Designing a minibinder against the Stage 0 sporulation protein A homolog from Eubacteriales

Target sequence: MKNQIVIVEDDKEIREGVEIYLRSQGYTVFQAENGKEGLAIIEREKIDLAIVDIMMPGMDGITMTMRLREKYEFPVIMLSAKSEEVDKVMGLNIGADDYVTKPFTPMELMARVNSQLRRYNRFQEALNKKRRKGKILYDRRAGGQ

Starting binder: ERRERLIRVMEFFAKIFEENPEAVRKVLEEGGKPEGYEKYFSPEIAAKLISAEKEFIELMSESQ

Backbone model:
């Protein structure tokens, strides 16, 4: 029932503020300082939503998102500085579900998180119903043979 | 200090969510923007929300 969220952001104050707010709303929250750390968490934990800053040292948010989309379909919200970052990400079609511009307010971020998780949770419920009927219309793991 | 200020700000938002579910729902339906605070909250609460948001944004930016 508790959704698990990862925040991937190199700015400590932003990362801590987002975590405090999300935890106060009942979410389990993991923190990562860069894309490599973020991917490690995603492989280790059942993640239901990622909040990912576009610009980070080391592995940036674009590269991280492209890699996670090879295996995962949970929602990704990108944090941007408004400028050419948004245009670049949109032009690449990397599979991000939403974009939030810095500076953002806690209410704006929560509205986006709630919206994405509501959609994701309904999708997961639909998949569970198909599994209980004894057939899976597709197999996401088939490519990993 | 900064961590304590962040905690107080976030505890205030948590209190508002708990005490004002209908007003929060309406603000969130409109995208969670500050323009909705005076529309759906009392003037006193709206002013506190605006102040808390300014502090949150300042805390996010204090590395400068």
């Amino acid at each position: 029932m508790k959704n698990q969220i990862v925040i991937v952001e190199d700015d400590k104050e932003i990362r801590e503020g987002v975590e405090i707010y999300l935890r106060s709303q009942g979410y389990t929250v993991f923190q990562a300082e860069n894309g490599k750390e973020g991917l490690a968490i995603i492989e280790r934990e059942k993640i239901d939503l990622a909040i990912v800053d576009i610009m980070m040292p080391g592995m940036d948010g674009i590269t991280m998102t492209m890699r996670l989309r090879e295996k995962y379909e949970f929602p990704v919200i990108m944090l941007s500085a408004k400028s050419e970052e948004v245009d670049k990400v949109m032009g690449l079609n990397i599979g991000a579900d939403d974009y939030v511009t810095k500076p953002f307010t806690p209410m704006e971020l929560m509205a986006r998180v709630n919206s994405q998780l509501r959609r994701y949770n309904r999708f997961q419920e639909a998949l569970n119903k198909k599994r209980r009927k004894g057939k899976i219309l597709y197999d996401r793991r088939a490519g990993g043979q | 200090e900064r961590r304590e200020r962040l905690i107080r700000v976030m505890e205030f938002f948590a209190k508002i969510f708990e005490e004002n579910p209908e007003a929060v729902r309406k603000v969130l339906e409109e995208g969670g923007k500050p323009e909705g605070y005076e529309k759906y909250f009392s003037p006193e609460i709206a002013a506190k929300l605006i102040s808390a948001e300014k502090e949150f944004i300042e805390l996010m930016s204090e590395s400068q």

Every structure and outcome here is a computed prediction, with no binding measurement behind it.

1. What does Leu6Ile, in the binder's first helix, do to the starting design? Prediction: The mutant ranks higher and becomes the template, the best design so far, on which further swaps are made. The starting design has no reliable docking position, whereas Ile6 now rests against the target's Glu13. Isoleucine branches nearer the backbone and may fit better against that glutamate's carbon stem, though no earlier contacts are available for comparison.

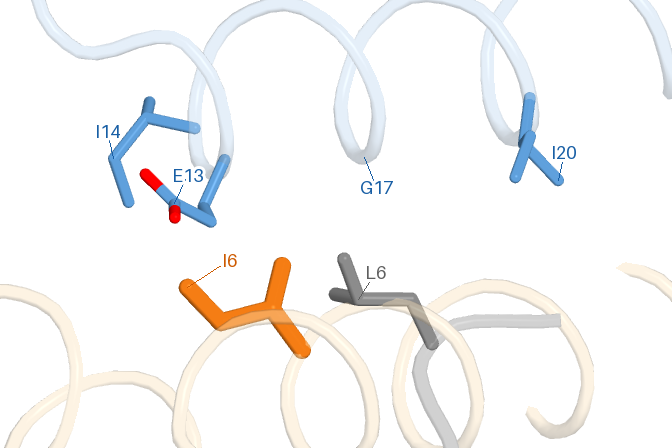
Leu6Ile near target Glu13, Ile14, Gly17 and Ile20, with the old side chain gray, the new one orange and target residues blue. Throughout, dashed lines are the polar contacts of just the one model drawn; the description keeps to bonds found in a majority of the models.

2. How does Arg2Ala, near the start of that helix, fare? Prediction: It is predicted to be damaging, and the template stays. Arg2 forms salt bridges with the target's Asp11 and Glu13; with alanine, the model cannot place the binder with confidence. The long, positive side chain probably anchors the helix to this acidic patch.

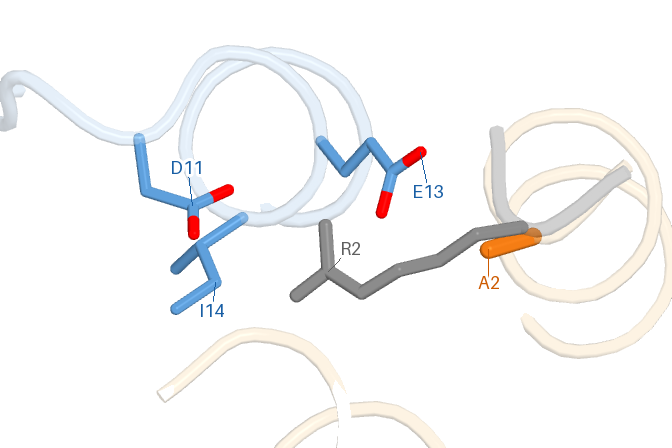
Arg2Ala near target Asp11, Glu13 and Ile14.

3. What follows from Met10Arg, midway along the first helix? Prediction: The rank is about level, so methionine stays. Met10 lies against the target's Gly17, Tyr21 and Pro106. Arginine drops Pro106, adds Glu16 and Ile20, and makes a salt bridge and a backbone hydrogen bond with Glu13. Elsewhere, binder Arg2, Ile7 and Phe56 lose target Asp11, Ile20 and Phe104, respectively, which may cancel the gains.

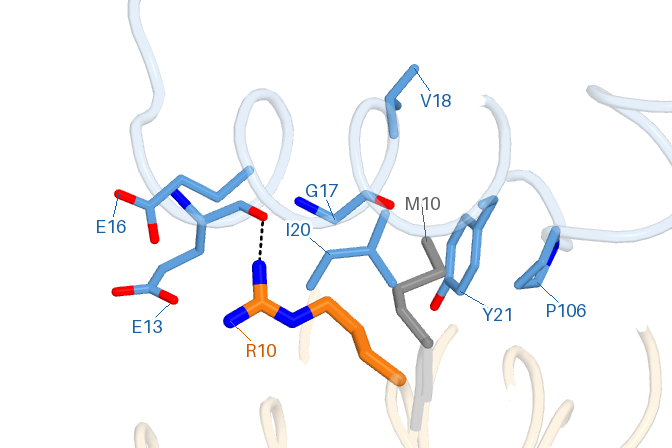
Met10Arg near target Glu13, Glu16, Gly17, Ile20, Tyr21 and Pro106.

4. What is the effect of Glu53Ser in the fourth helix? Prediction: This mutant is predicted to bind far better and becomes the template. Glu53 both touches and hydrogen-bonds to the target's Thr105; serine keeps only the touch. Meanwhile, binder Val27, Phe41 and Leu49 come to rest on target Met107. A small, uncharged side chain may let the binder settle around that methionine, outweighing the lost hydrogen bond.

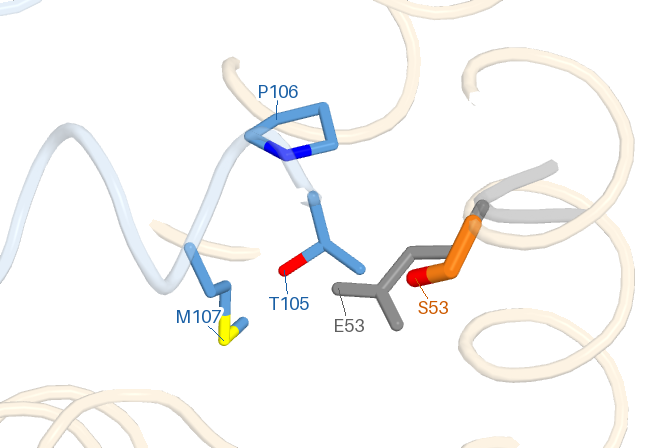
Glu53Ser near target Thr105, Pro106 and Met107.

5. How does Arg2Lys compare with the template? Prediction: It ranks far lower and is dropped. Lysine keeps the salt bridge to target Asp11 but loses arginine's bridge and packing with Glu13, and binder Met60 leaves target Ile14. Charge alone seems insufficient: arginine's broad guanidinium group can probably span these acids in a way that lysine's amine cannot.

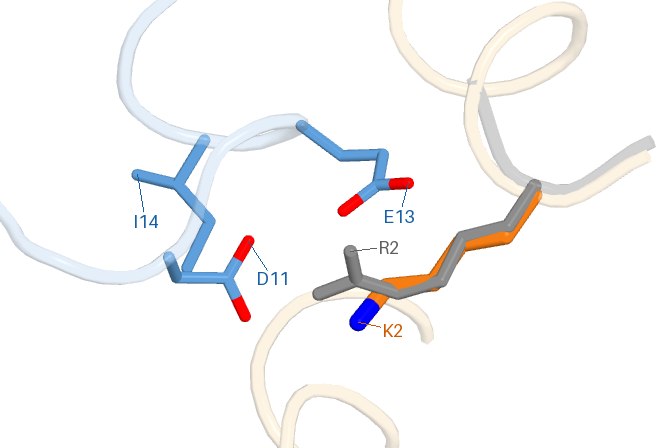
Arg2Lys near target Asp11, Glu13 and Ile14.

6. What does Ala14Val do in the first helix? Prediction: The swap is predicted to be tolerated, without displacing the template. Ala14 only grazes the target's Ser24 and Gln25, while the larger valine presses against Tyr21 and Ser24. Extra packing at this edge apparently adds little.

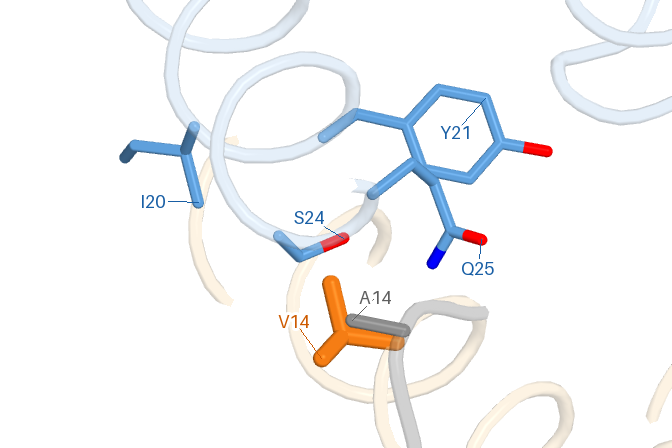
Ala14Val near target Tyr21, Ser24 and Gln25.

7. What happens with Phe17Gly/Ser51Ala/Met60Gln, spread over the first and fourth helices? Prediction: The mutant is more likely to bind, by the model, and all three swaps enter the template. Glycine gives up Phe17's packing on the target's Tyr21, Gln25, Met107 and Met110. Binder position 51 has no lasting target contact in either form. Gln60 keeps methionine's contacts with target Ile14, Pro103 and Phe104, loses Lys102, and hydrogen-bonds to the Phe104 backbone. Binder Met10 gains target Ile20, and binder Val24 reaches Met107 as Phe41 and Leu49 leave it. The new hydrogen bond or a reseating without the bulky ring may help, but no swap can be credited separately.

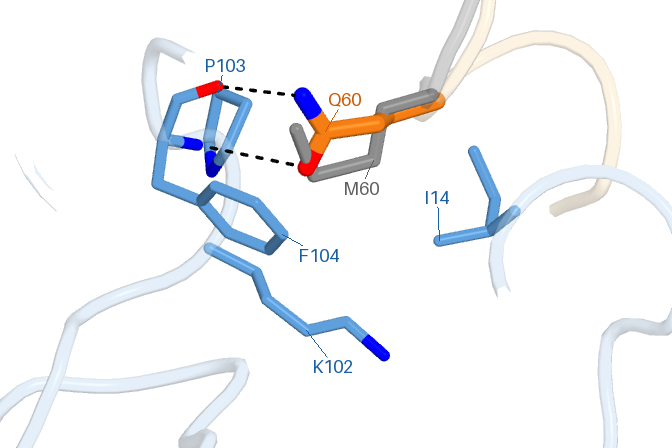
Met60Gln near target Ile14, Lys102, Pro103 and Phe104.

8. Where does Ala14Gly rank? Prediction: About even with the template, which keeps alanine. Both residues skim the target's Tyr21 and Ser24, and glycine also brushes Gln25. Binder Lys33 and Phe56 gain target Glu108 and Thr105, respectively, while Gln60 loses Ile14. Together with the valine result, this suggests little preference among small residues here.

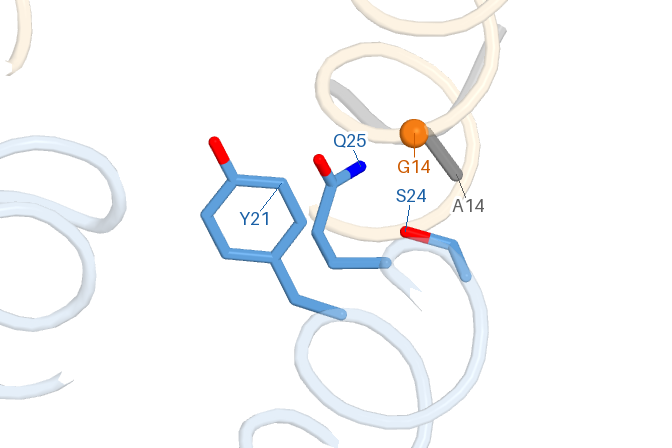
Ala14Gly near target Tyr21, Ser24 and Gln25.

9. How does the third helix respond to Tyr37Ile? Prediction: The swap is predicted to be neutral and is not kept. Isoleucine meets the target's Met107 as tyrosine does, so a nonpolar surface seems to serve without a ring. Binder Phe56 picks up target Thr105, and binder Ser63 loses its hydrogen bond to Asp11.

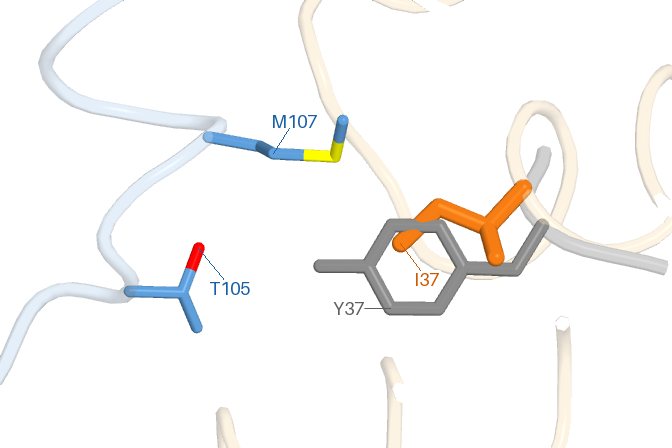
Tyr37Ile near target Thr105 and Met107.

10. What comes of Val27Met in the second helix? Prediction: The rank hardly moves, and valine remains. Either side chain lies against the target's Met107. In the mutant, binder Tyr37 loses that residue while Lys33 gains target Glu108, so the longer chain may merely redistribute the packing.

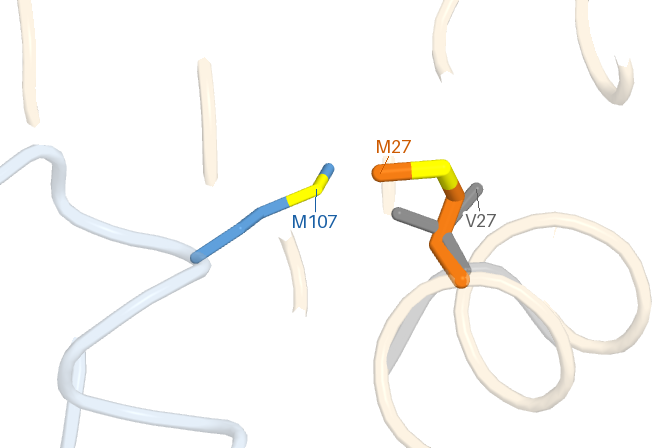
Val27Met near target Met107.

11. What about its neighbour, Leu28Phe? Prediction: Modelled binding is essentially unchanged, as is the template. Leu28 covers the target's Met107, Met110 and Ala111, and the ring extends this to Asn114. Binder Phe56 gains target Thr105, but Val27 loses Met107. This hydrophobic patch appears to accept more bulk without rewarding it.

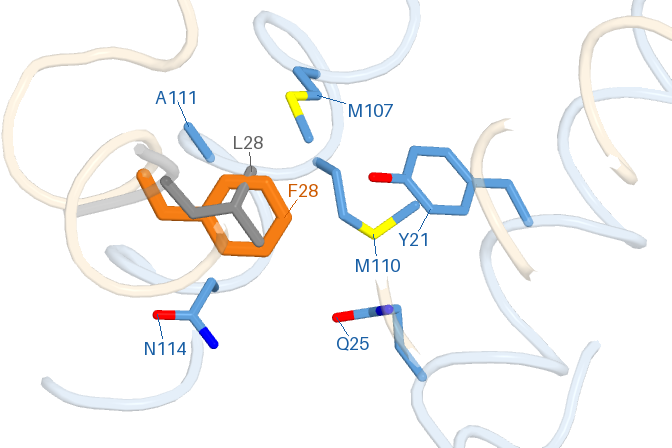
Leu28Phe near target Met107, Met110, Ala111 and Asn114.

12. How does Arg3Asn, early in the first helix, turn out? Prediction: It is predicted to be tolerated but is not adopted. Asparagine keeps arginine's packing on the target's Glu13 and gives up its salt bridge with Glu16; binder Gln60 also loses target Ile14. That bridge seems dispensable, perhaps because water competes for exposed charges.

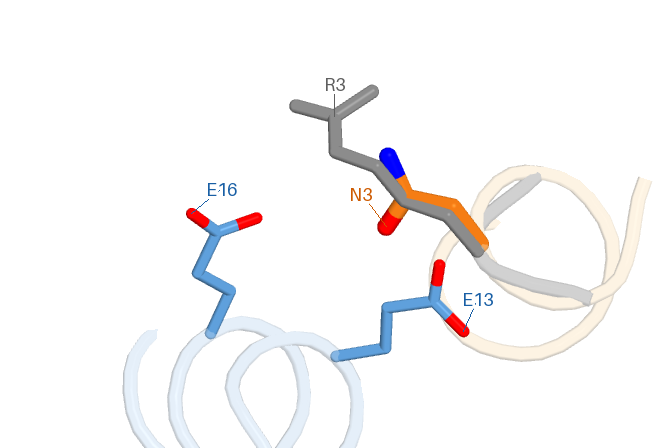
Arg3Asn near target Glu13 and Glu16.

13. What does Glu11Trp bring to the first helix? Prediction: The mutant ranks alongside the template, which stands. Tryptophan, like glutamate, only brushes the target's Ile20, so its ring probably finds little to bury against. Binder Gly32 gains a backbone-to-backbone hydrogen bond with target Glu108, and Phe56 reaches Thr105, without evident benefit.

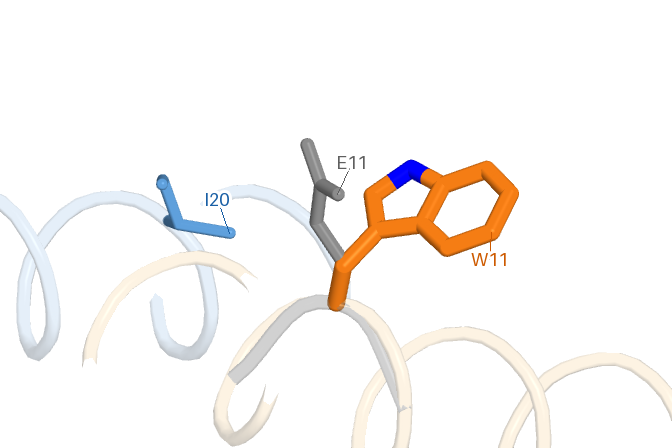
Glu11Trp near target Ile20.

14. What is the result of Glu1Ser at the binder's N-terminus? Prediction: It ranks much the same and is set aside. Neither residue stays in touch with the target, which probably explains the indifference. Binder Gly32 makes the backbone hydrogen bond to target Glu108, while Ser63 loses its bond to Asp11.

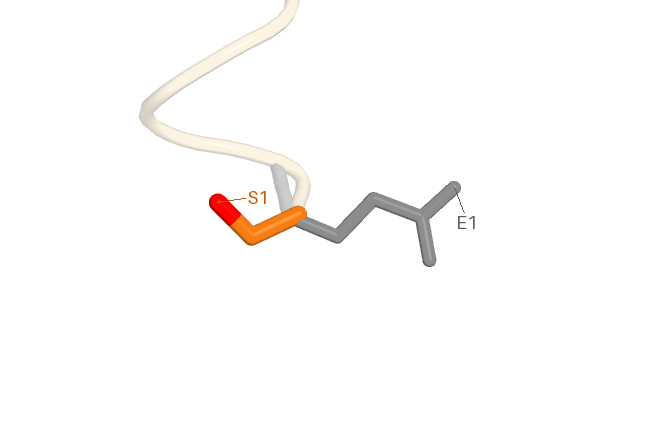
Glu1Ser, with no target residue close enough to be drawn.

15. How does Gly31Ser/Phe56Val/Ile57Glu, in a loop and the fourth helix, perform? Prediction: The mutant is predicted to bind far worse, so the template is retained. Ser31, like glycine, only skims the target's Met107, Glu108 and Ala111. Val56 keeps target Pro106 but loses the ring's contacts with Ile14 and Phe104, and Glu57 keeps Pro103 but loses Thr105. Binder Met10 also leaves target Val18 and Tyr21, and Val27 leaves Met107. New contacts from binder Gly32 and Lys33 to Glu108, and Ser63 to Asp11, do not compensate. Less hydrophobic cover and a charge beside a nonpolar patch are plausible causes, though the swaps are not tested apart.

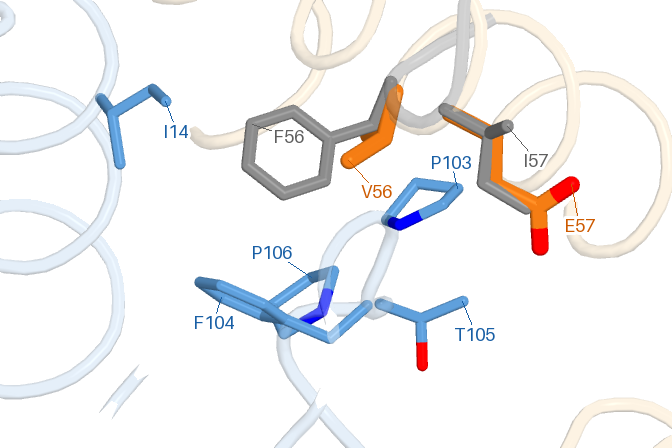
Phe56Val/Ile57Glu near target Ile14, Pro103, Phe104, Thr105 and Pro106.

16. What does Arg2Ser/Arg3Lys/Lys33Arg do, in the first helix and a loop? Prediction: By the model, the mutant is less likely to bind, and it is not kept. Ser2 and Lys3 lose the arginines' salt bridges to the target's Asp11, Glu13 and Glu16, leaving only glancing contact. Arg33 rests on target Glu108, which lysine only grazes, and binder Gly32 hydrogen-bonds to its backbone. Binder Phe56 trades target Ile14 for Thr105. The single swaps point to losing Arg2 as the likeliest cause, although this mutant cannot isolate it.

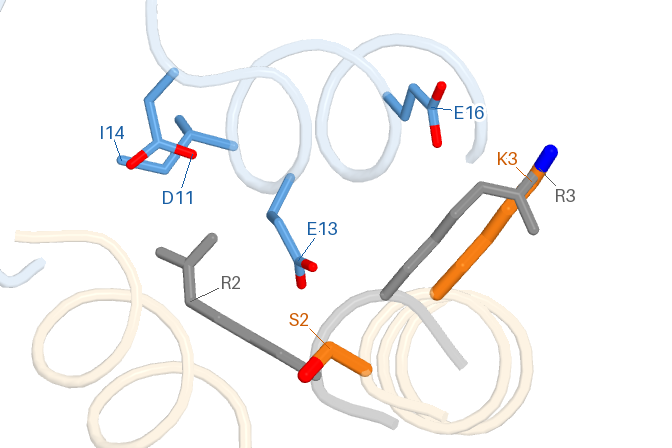
Arg2Ser/Arg3Lys near target Asp11, Glu13, Ile14 and Glu16.

The best design is mutant 7, carrying Leu6Ile/Phe17Gly/Ser51Ala/Glu53Ser/Met60Gln. It ranks far higher than the start, and its interface is modelled with confidence.

Final binder: ERRERIIRVMEFFAKIGEENPEAVRKVLEEGGKPEGYEKYFSPEIAAKLIAASKEFIELQSESQ

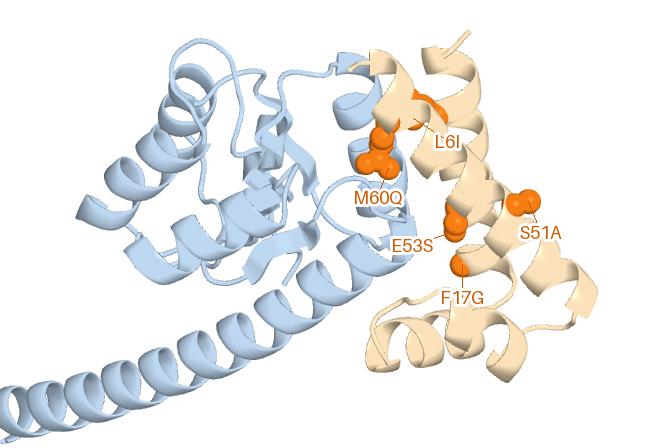
The final complex, with the target pale blue, the binder pale orange and side chains that differ from the start as orange spheres.

For this target, the predictions favor a broad hydrophobic face with an arginine at its acidic end. Binder Arg2 bridges target Asp11 and Glu13, with Ile6 also lying on Glu13. Binder Ile7, Met10 and Phe13 cover the surface around target Ile20, Tyr21 and Pro106, although position 10 also accepts arginine. Binder Val24, Val27, Leu28 and Tyr37 surround target Met107, and other hydrophobic residues serve about equally at 27, 28 and 37.

Along the target's Pro103 to Pro106 stretch, the predictions favor a small, neutral serine at binder position 53. With less certainty, since they are tested only in combinations, they also favor a large ring at 56, a hydrophobic residue at 57, and a glutamine at 60 that can bond to the target backbone. They argue against replacing Arg2, even with lysine, against glutamate at 53, and against Gly31Ser/Phe56Val/Ile57Glu together. The single swaps tried at binder positions 1, 3, 11 and 14 offer no predicted gain.